The starting design is a 65-residue minibinder that lays one of its strands alongside a strand of its target, an IclR family transcriptional regulator from Bradyrhizobium. All structures and binding effects described here are computed, and none has been measured.

The target sequence, which may be one domain of the protein: NQVPELALARPRPSRLLIAANPSLQRASAEIGDTLFLTVRTGNDTLCVDRRIGVYPIQVLSIEIGARRPLGVSSAGVAILAAMPAQDARKIVTANEKRFEAYQTDVAAVISHVTTARRRGYNMREIGLVQGTKSISTWIKTPDGQPAAAITVSAVRTRLGPRREQEVAEILLREARIIEQAIRG

The starting binder: GQTFIIDATLKQLEELHHRLVDKNIWMLIHESSPSEDGKENIYRVTIVLEKDAEEFIETYEEVRQ

Co-folded model of the target and the binder:
Amino acid sequence: NQVPELALARPRPSRLLIAANPSLQRASAEIGDTLFLTVRTGNDTLCVDRRIGVYPIQVLSIEIGARRPLGVSSAGVAILAAMPAQDARKIVTANEKRFEAYQTDVAAVISHVTTARRRGYNMREIGLVQGTKSISTWIKTPDGQPAAAITVSAVRTRLGPRREQEVAEILLREARIIEQAIRG
Amino acid sequence: GQTFIIDATLKQLEELHHRLVDKNIWMLIHESSPSEDGKENIYRVTIVLEKDAEEFIETYEEVRQ
Repeated sequence: NQVPELALARPRPSRLLIAANPSLQRASAEIGDTLFLTVRTGNDTLCVDRRIGVYPIQVLSIEIGARRPLGVSSAGVAILAAMPAQDARKIVTANEKRFEAYQTDVAAVISHVTTARRRGYNMREIGLVQGTKSISTWIKTPDGQPAAAITVSAVRTRLGPRREQEVAEILLREARIIEQAIRG
Repeated sequence: GQTFIIDATLKQLEELHHRLVDKNIWMLIHESSPSEDGKENIYRVTIVLEKDAEEFIETYEEVRQ
């Protein structure tokens, strides 16, 4: 019987999506810029949700379903930052040949990961769309694995230093709420 | 609603927003490329309006000059 299976579709991303929904609604309303929810899959990120905010200019740089190598996006750097450094280096090294297409390299990615680990969030001045800026922080599953990230993207001029701090605080707050909601 | 796809600089998008603030305009940036002289980014943008497409077209023509 396929109807019960379809009605009970509960892959790991589905549980995360349910847990994250109130946080994504709140953060979208509060921030007003585009939000993304991204999961780790192997050595890649996968975008699983996107919320268009209320500010008239929105950055839709990544579609739901899009995959990127870990290390090339703000979300991926945040996920790497939440791992033990050795594990992150293995992934970054494995992705090295994929970085040229995104105008980055291993050294730059490691530098961003190190900064994000210390700061608690990643900020990337050069987004996937030129002239945009993204802020991301990680979301860990109950086993301690950094399985996802929540991200805001906006045109660079909207995310000056003061607003960057305000947005980062909102994302950090909501990431912790999502982590608790995943636990049930 | 009514939709258009335009290419515009950030300054042009900000000006469109300013001039059309009362019209519930949305500007959805998908991608960018450098301008001919390389001085700025040109964005591919979907414009979404509830109504007044003629006003938008007139305003956009003025802004892009």

In the binder's second strand, Met27 and Ile29 make backbone hydrogen bonds with the target's Pro56, Gln58 and Leu60, and both rest against its Ile57. Farther along, binder Ser32 and Tyr43 hydrogen bond to the backbone of target Gln130. The binder's first helix also reaches the interface, placing Leu10 on target Val155 and His17 on target Pro56. This design is the current lead until a candidate betters it.

The first candidate changes binder alanine 8 to leucine and leucine 28 to glutamine. Ala8 has no lasting target contact, while Leu28 lies against the target's Gln58 and Leu60. The pair is predicted to destabilize the complex severely, and no reliable binding arrangement emerges. Losing a hydrophobic contact may contribute, but the two substitutions cannot be judged separately.

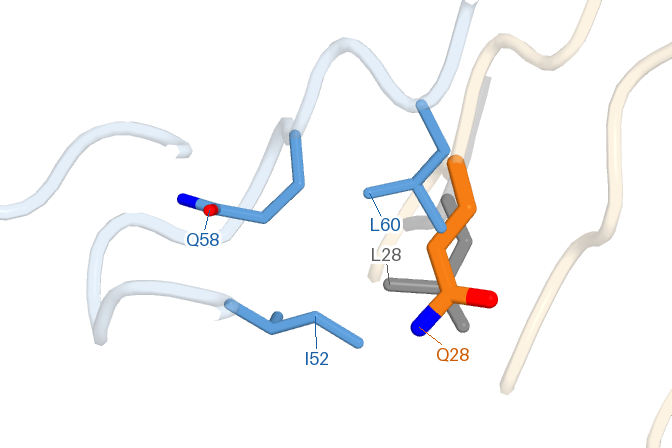
Leucine 28 to glutamine beside target Ile52, Gln58 and Leu60, with the old side chain gray, the new one orange and target residues blue. Throughout, dashed lines are the polar contacts of just the one model drawn; a bond that most other predictions lack is treated as absent in the text.

Next come tryptophan 26 to histidine and isoleucine 42 to valine. Trp26, in a binder loop, grazes the target from Gly53 to Pro56, and Ile42, in the third strand, has no regular target partner. Predicted binding is essentially unchanged, so neither is kept. The smaller His26 brushes only target Pro56, suggesting that tryptophan's wider reach adds little here.

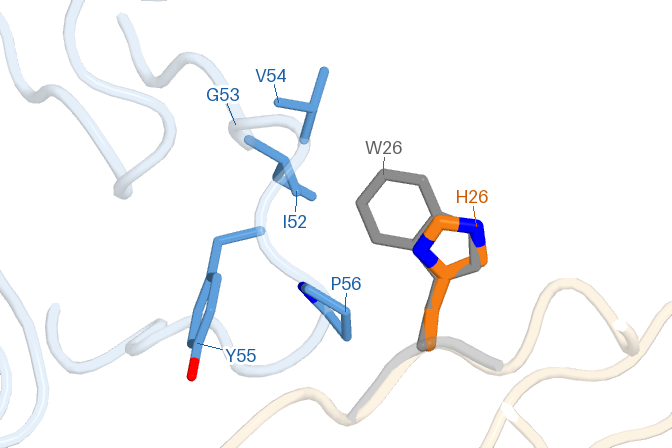
Tryptophan 26 to histidine beside the target stretch from Ile52 to Pro56.

Another candidate combines glutamate 14 to aspartate with leucine 28 to glutamine. Glu14, on the first helix, just reaches target Ile57 and Thr157, while Leu28 covers target Gln58 and Leu60. Together they are predicted to weaken binding sharply. The binder cannot be placed with confidence, so there are no new contacts to explain the loss.

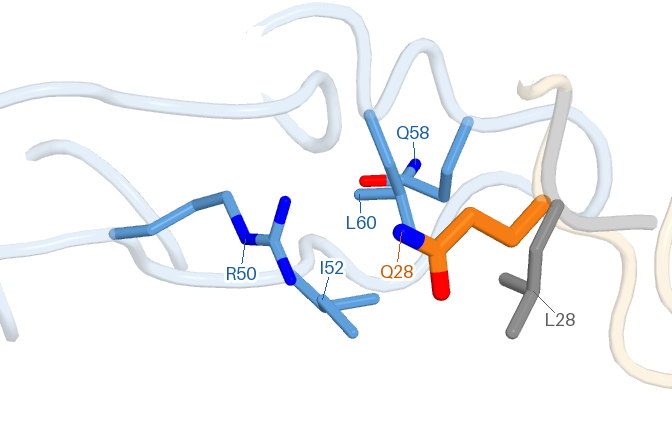
Leucine 28 to glutamine, overlaid on the current lead's pose, near target Arg50, Ile52, Gln58 and Leu60.

Within the first helix, glutamate 14 to aspartate is paired with histidine 18 to aspartate. Glu14 skims target Ile57 and Thr157, and His18 makes no consistent contact. This candidate is predicted to impair binding greatly, leaving its position on the target uncertain. Two aspartates a turn apart could repel each other and unsettle the helix.

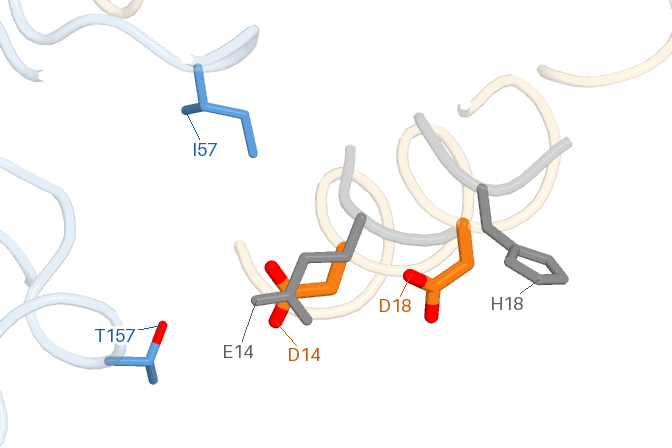
Glutamate 14 to aspartate and histidine 18 to aspartate, with target Ile57 and Thr157.

Leucine 28 to glutamine is then tried with glutamate 50 to aspartate. Leu28 meets target Gln58 and Leu60, whereas Glu50, in the binder's second helix, has no stable contact. The combination is predicted to diminish binding, and it yields no dependable pose. Gln28 is the common thread in several losses on the starting design, although it has always had a companion.

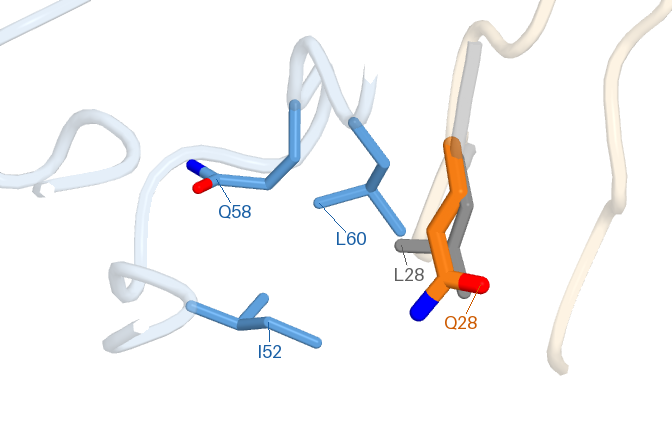
Leucine 28 to glutamine near target Ile52, Gln58 and Leu60.

The next candidate changes leucine 10 to tyrosine and glutamate 14 to lysine. Leu10 sits on target Val155, and Glu14 lightly touches target Ile57 and Thr157. The pair is predicted to improve binding and becomes the current lead. Tyr10 now rests on target Gly131 and Lys14 on target Thr157. Binder His17 leaves target Pro56 to lie against Tyr55 and Ile57, hydrogen bonding to that tyrosine. The gain may come from a better seated helix, with neither substitution earning sole credit.

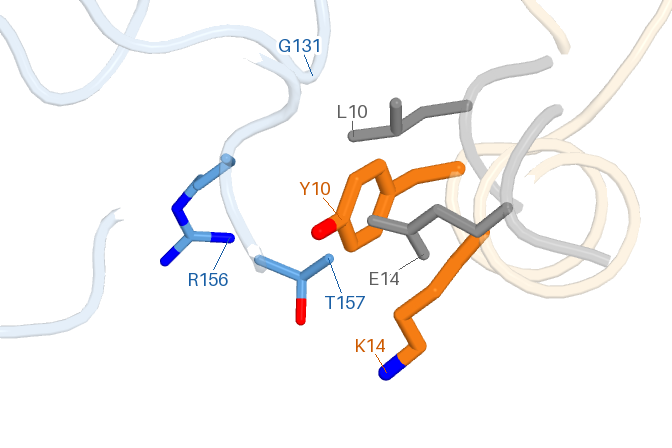
Leucine 10 to tyrosine and glutamate 14 to lysine near target Gly131, Arg156 and Thr157, with the old binder overlaid on the new pose.

On this background come leucine 13 to valine and isoleucine 25 to arginine. Helix residue Leu13 grazes target Gln130, and loop residue Ile25 grazes target Pro56 and Ile57. The substitutions are predicted to destabilize the complex greatly, with no convincing pose. Valine's poor fit in helices or a new charge near a hydrophobic patch could be responsible.

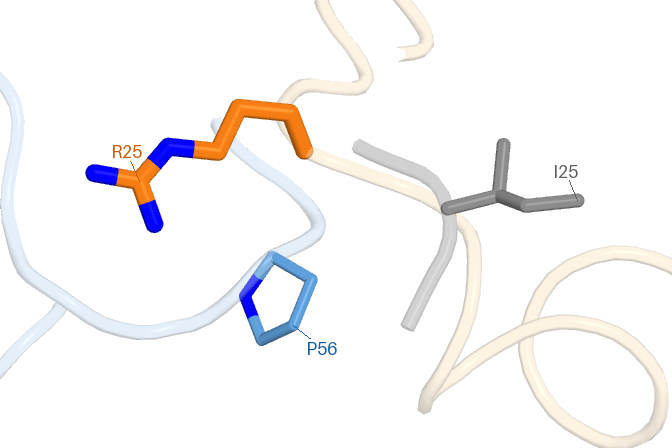
Isoleucine 25 to arginine near target Pro56, overlaid on the current lead's pose.

Tyrosine 10 to aspartate and histidine 17 to glutamate follow. Tyr10 contacts target Gly131, while His17 nestles among target Tyr55, Ile57 and Val155 and hydrogen bonds to Tyr55. This candidate is predicted to weaken binding drastically, and its placement is unresolved. One plausible cost is putting a carboxylate into the largely nonpolar space that held the histidine ring.

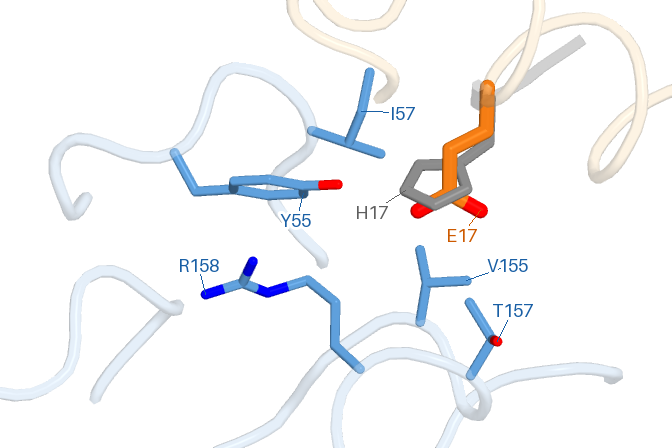
Histidine 17 to glutamate, overlaid on the current lead's pose, among target Tyr55, Ile57, Val155, Thr157 and Arg158.

Valine 21 to isoleucine arrives with serine 32 to alanine. Val21, on the first helix, leans on target Tyr55 and Ile57, while Ser32 touches target Val129 and bonds to the backbone of Gln130. These substitutions are predicted to diminish binding steeply, and no trustworthy pose remains. Alanine lacks serine's hydrogen-bonding hydroxyl and isoleucine may crowd a snug site, so either could matter.

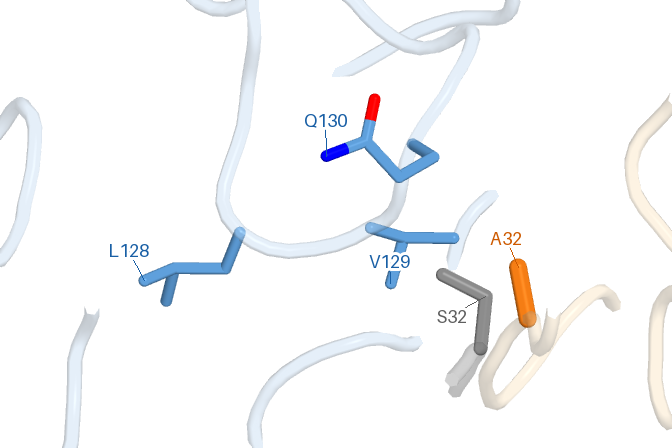
Serine 32 to alanine beside target Leu128, Val129 and Gln130.

Now tryptophan 26 to histidine is combined with glutamate 55 to leucine. In the current lead, Trp26 lies against target Val54, Tyr55 and Pro56, while binder Glu55, in the second helix, has no persistent contact. The candidate is predicted to stabilize the complex, and both substitutions are carried forward. His26 rests on target Pro56, binder His17 gains a hydrogen bond to target Thr157, and binder Val21 shifts from target Ile57 to Pro56. Leu55 stays off the interface. Since His26 was earlier part of a neutral pair, leucine's liking for helices or the changed background may be helping.

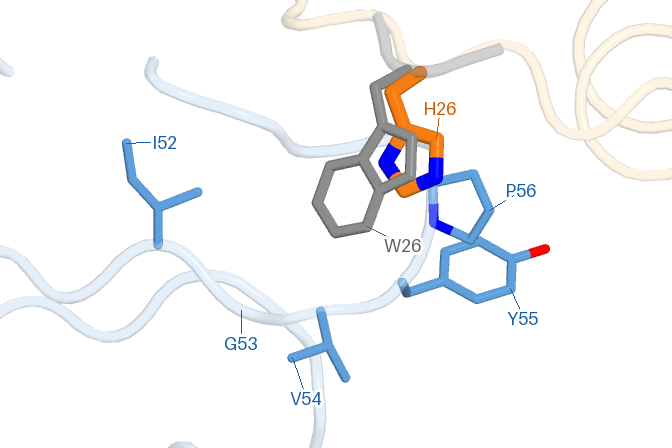
Tryptophan 26 to histidine with target Ile52, Gly53, Val54, Tyr55 and Pro56.

The following candidate takes alanine 8 to leucine and lysine 14 to aspartate. Ala8, in the first strand, has no regular target partner, and Lys14 touches target Thr157. The pair is predicted to impair binding severely, with no settled pose. Both candidates containing Leu8 fare badly, hinting that the binder may lack room for it.

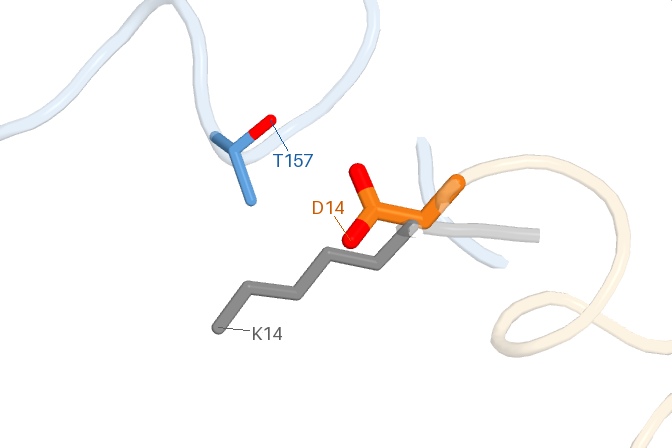
Lysine 14 to aspartate near target Thr157, overlaid on the current lead's pose.

Histidine 26 to phenylalanine is tried alongside isoleucine 29 to valine. His26 sits on target Pro56, while Ile29 presses against target Ile57 and pairs with the backbone of Gln58 and Leu60. The result is predicted to destabilize the complex markedly, and no clear arrangement is found. Valine can make the same backbone bonds, so reduced side-chain packing or the loss of histidine's polarity seems a likelier cause.

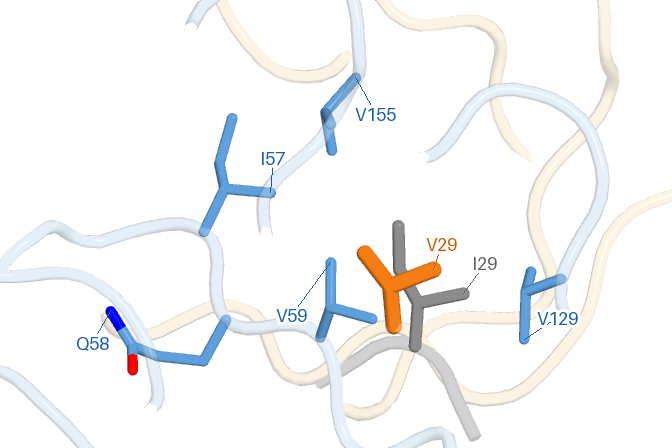
Isoleucine 29 to valine among target Ile57, Gln58, Val59, Val129 and Val155.

Two neighbours change next, histidine 26 to tyrosine and methionine 27 to glutamine. His26 contacts target Pro56, and Met27 covers target Ile57 while bonding to the backbone on either side of it. They are predicted to weaken binding. The binder adopts a different pose in which neither new residue holds a target contact, perhaps because glutamine is a poorer partner for the hydrophobic Ile57.

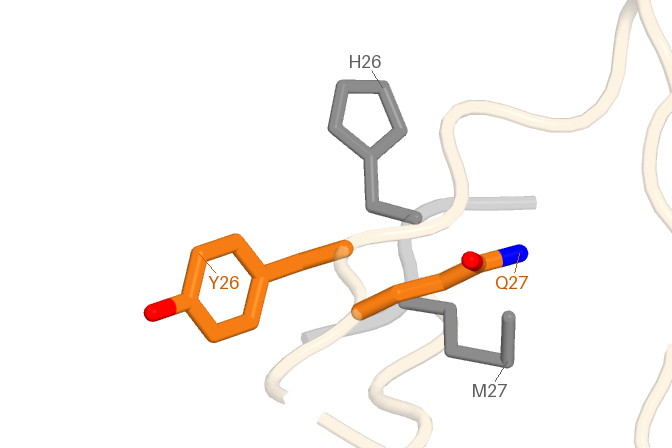
Histidine 26 to tyrosine and methionine 27 to glutamine, with the old binder overlaid on the new pose and no target residue near enough to draw.

Another pairing is histidine 17 to phenylalanine with proline 34 to asparagine. His17 hydrogen bonds to target Tyr55 and Thr157 and touches Ile57 and Val155, while binder Pro34, in the second strand, has no lasting contact. This candidate is predicted to impair binding. The pose changes, leaving both new residues without consistent partners. Phenylalanine keeps a ring but cannot make histidine's hydrogen bonds, which may explain the move.

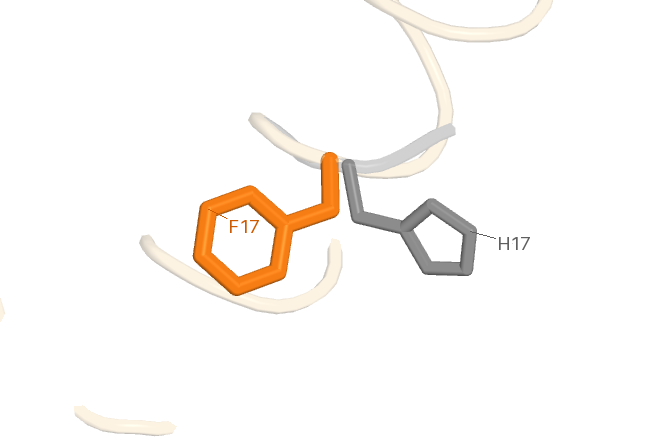
Histidine 17 to phenylalanine, with the old binder overlaid on the new pose and no target residue within drawing range.

Lysine 14 to aspartate is then joined by leucine 28 to glutamine. Lys14 rests on target Thr157, and Leu28 is the strand residue that began against target Gln58 and Leu60. The pair is predicted to strengthen binding and becomes the current lead. Asp14 keeps the Thr157 contact and forms a salt bridge with target Arg156. Binder Gln28 and His30 both lie on target Leu60, and binder Tyr10 gains packing and a hydrogen bond with target Gln130.

The charge pairing is a plausible source of the gain. Yet Asp14 and Gln28 together fared very badly on the starting design, so their value appears to depend on one or more of the binder's intervening changes: Tyr10, His26 and Leu55.

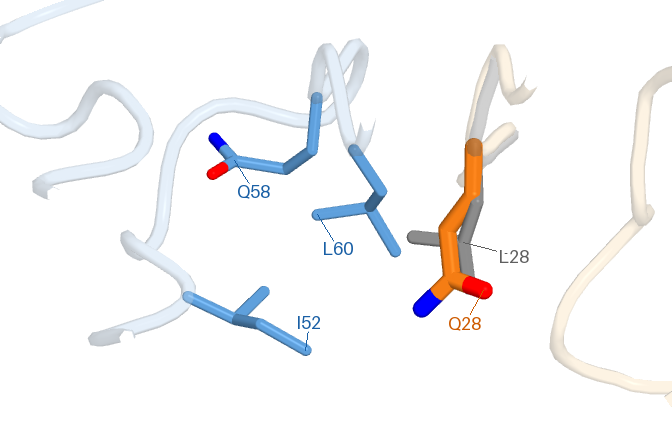
Leucine 28 to glutamine alongside target Ile52, Gln58 and Leu60.

Next are tyrosine 10 to leucine and leucine 49 to tyrosine. Tyr10 touches target Gln130 and Gly131 and hydrogen bonds to the former, while Leu49, in a binder loop, has no stable contact. The substitutions are predicted to boost binding, and both are kept. Leu10 fits against target Gln130 and Arg156, binder Val21 regains target Ile57, and binder Ser32 loses its packing against Gln130. Leucine may suit the nonpolar stems of its two long neighbours, though Tyr49 could help indirectly from outside the interface.

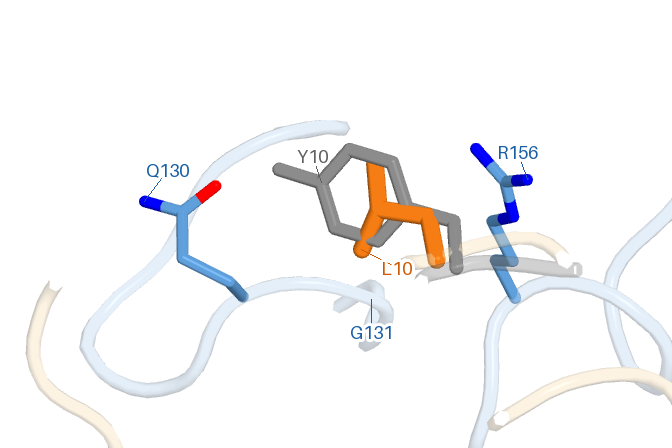
Tyrosine 10 to leucine near target Gln130, Gly131 and Arg156.

Leucine 10 to alanine is combined with isoleucine 29 to lysine. Leu10 contacts target Gln130 and Arg156, and Ile29 sits on target Ile57 within the paired strands. This candidate is predicted to diminish binding greatly. The binder sits differently, with neither new residue steadily engaged. Removing hydrophobic bulk at one site and adding charge at the other probably undermines the original fit.

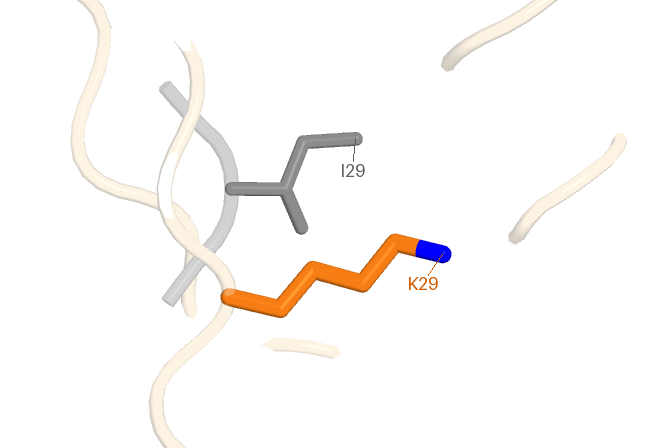
Isoleucine 29 to lysine, with the old binder overlaid on the new pose and no target residue close enough to show.

Leucine 10 to aspartate comes with histidine 30 to lysine. Leu10 lies against target Gln130 and Arg156, and His30 against target Leu60. The pair is predicted to weaken binding and is set aside. Asp10 hydrogen bonds to Gln130 and Lys30 still reaches Leu60, so the new bond may not repay the loss of leucine's packing.

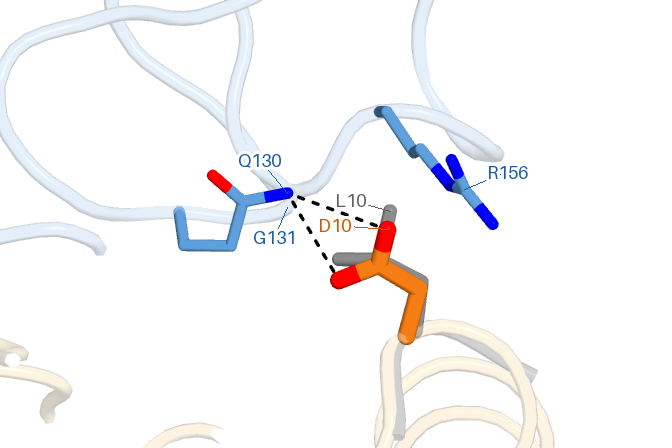
Leucine 10 to aspartate near target Gln130, Gly131 and Arg156.

The best design overall is the one that restored Leu10 and introduced Tyr49: GQTFIIDATLKQLDELHHRLVDKNIHMQIHESSPSEDGKENIYRVTIVYEKDAELFIETYEEVRQ

It differs from the start by glutamate 14 to aspartate, tryptophan 26 to histidine, leucine 28 to glutamine, leucine 49 to tyrosine and glutamate 55 to leucine. Together these are predicted to improve binding greatly, and the interface is modelled with confidence.

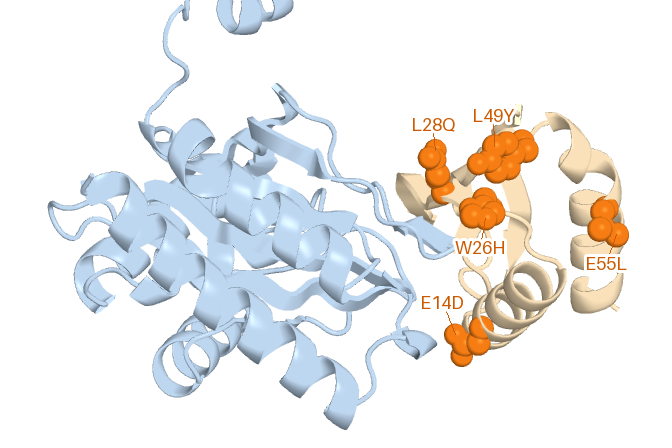
The whole final complex, with the target pale blue, the binder pale orange and side chains that differ from the start as orange spheres.

Against this target, the predictions favor a binder strand that pairs with the target backbone from Pro56 to Leu60, with hydrophobic Met27 and Ile29 covering target Ile57. Binder Leu20 and Val21 complete that cluster. Polar side chains can serve alongside it, with binder His26 on target Pro56 and binder Gln28 and His30 on target Leu60. At the far end, the hydroxyls of binder Ser32 and Tyr43 hold the backbone of target Gln130, with binder Asn41 packed beside that residue.

On the binder's helix, the predictions favor histidine at 17, which both packs and hydrogen bonds to target Tyr55 and Thr157. They also favor a sizeable uncharged residue such as leucine at 10, and aspartate at 14 to meet target Arg156. Asp14 and Gln28 pay off only together and in a suitable background among these candidates, so neither is a universal rule.

The predictions argue against acids at binder positions 10 and 17, phenylalanine at 17, polar or charged replacements at 27 and 29, a smaller residue at 29, extra bulk at 8 and loss of the hydroxyl at 32. Because every substitution came with a partner, each of these cautions remains an inference.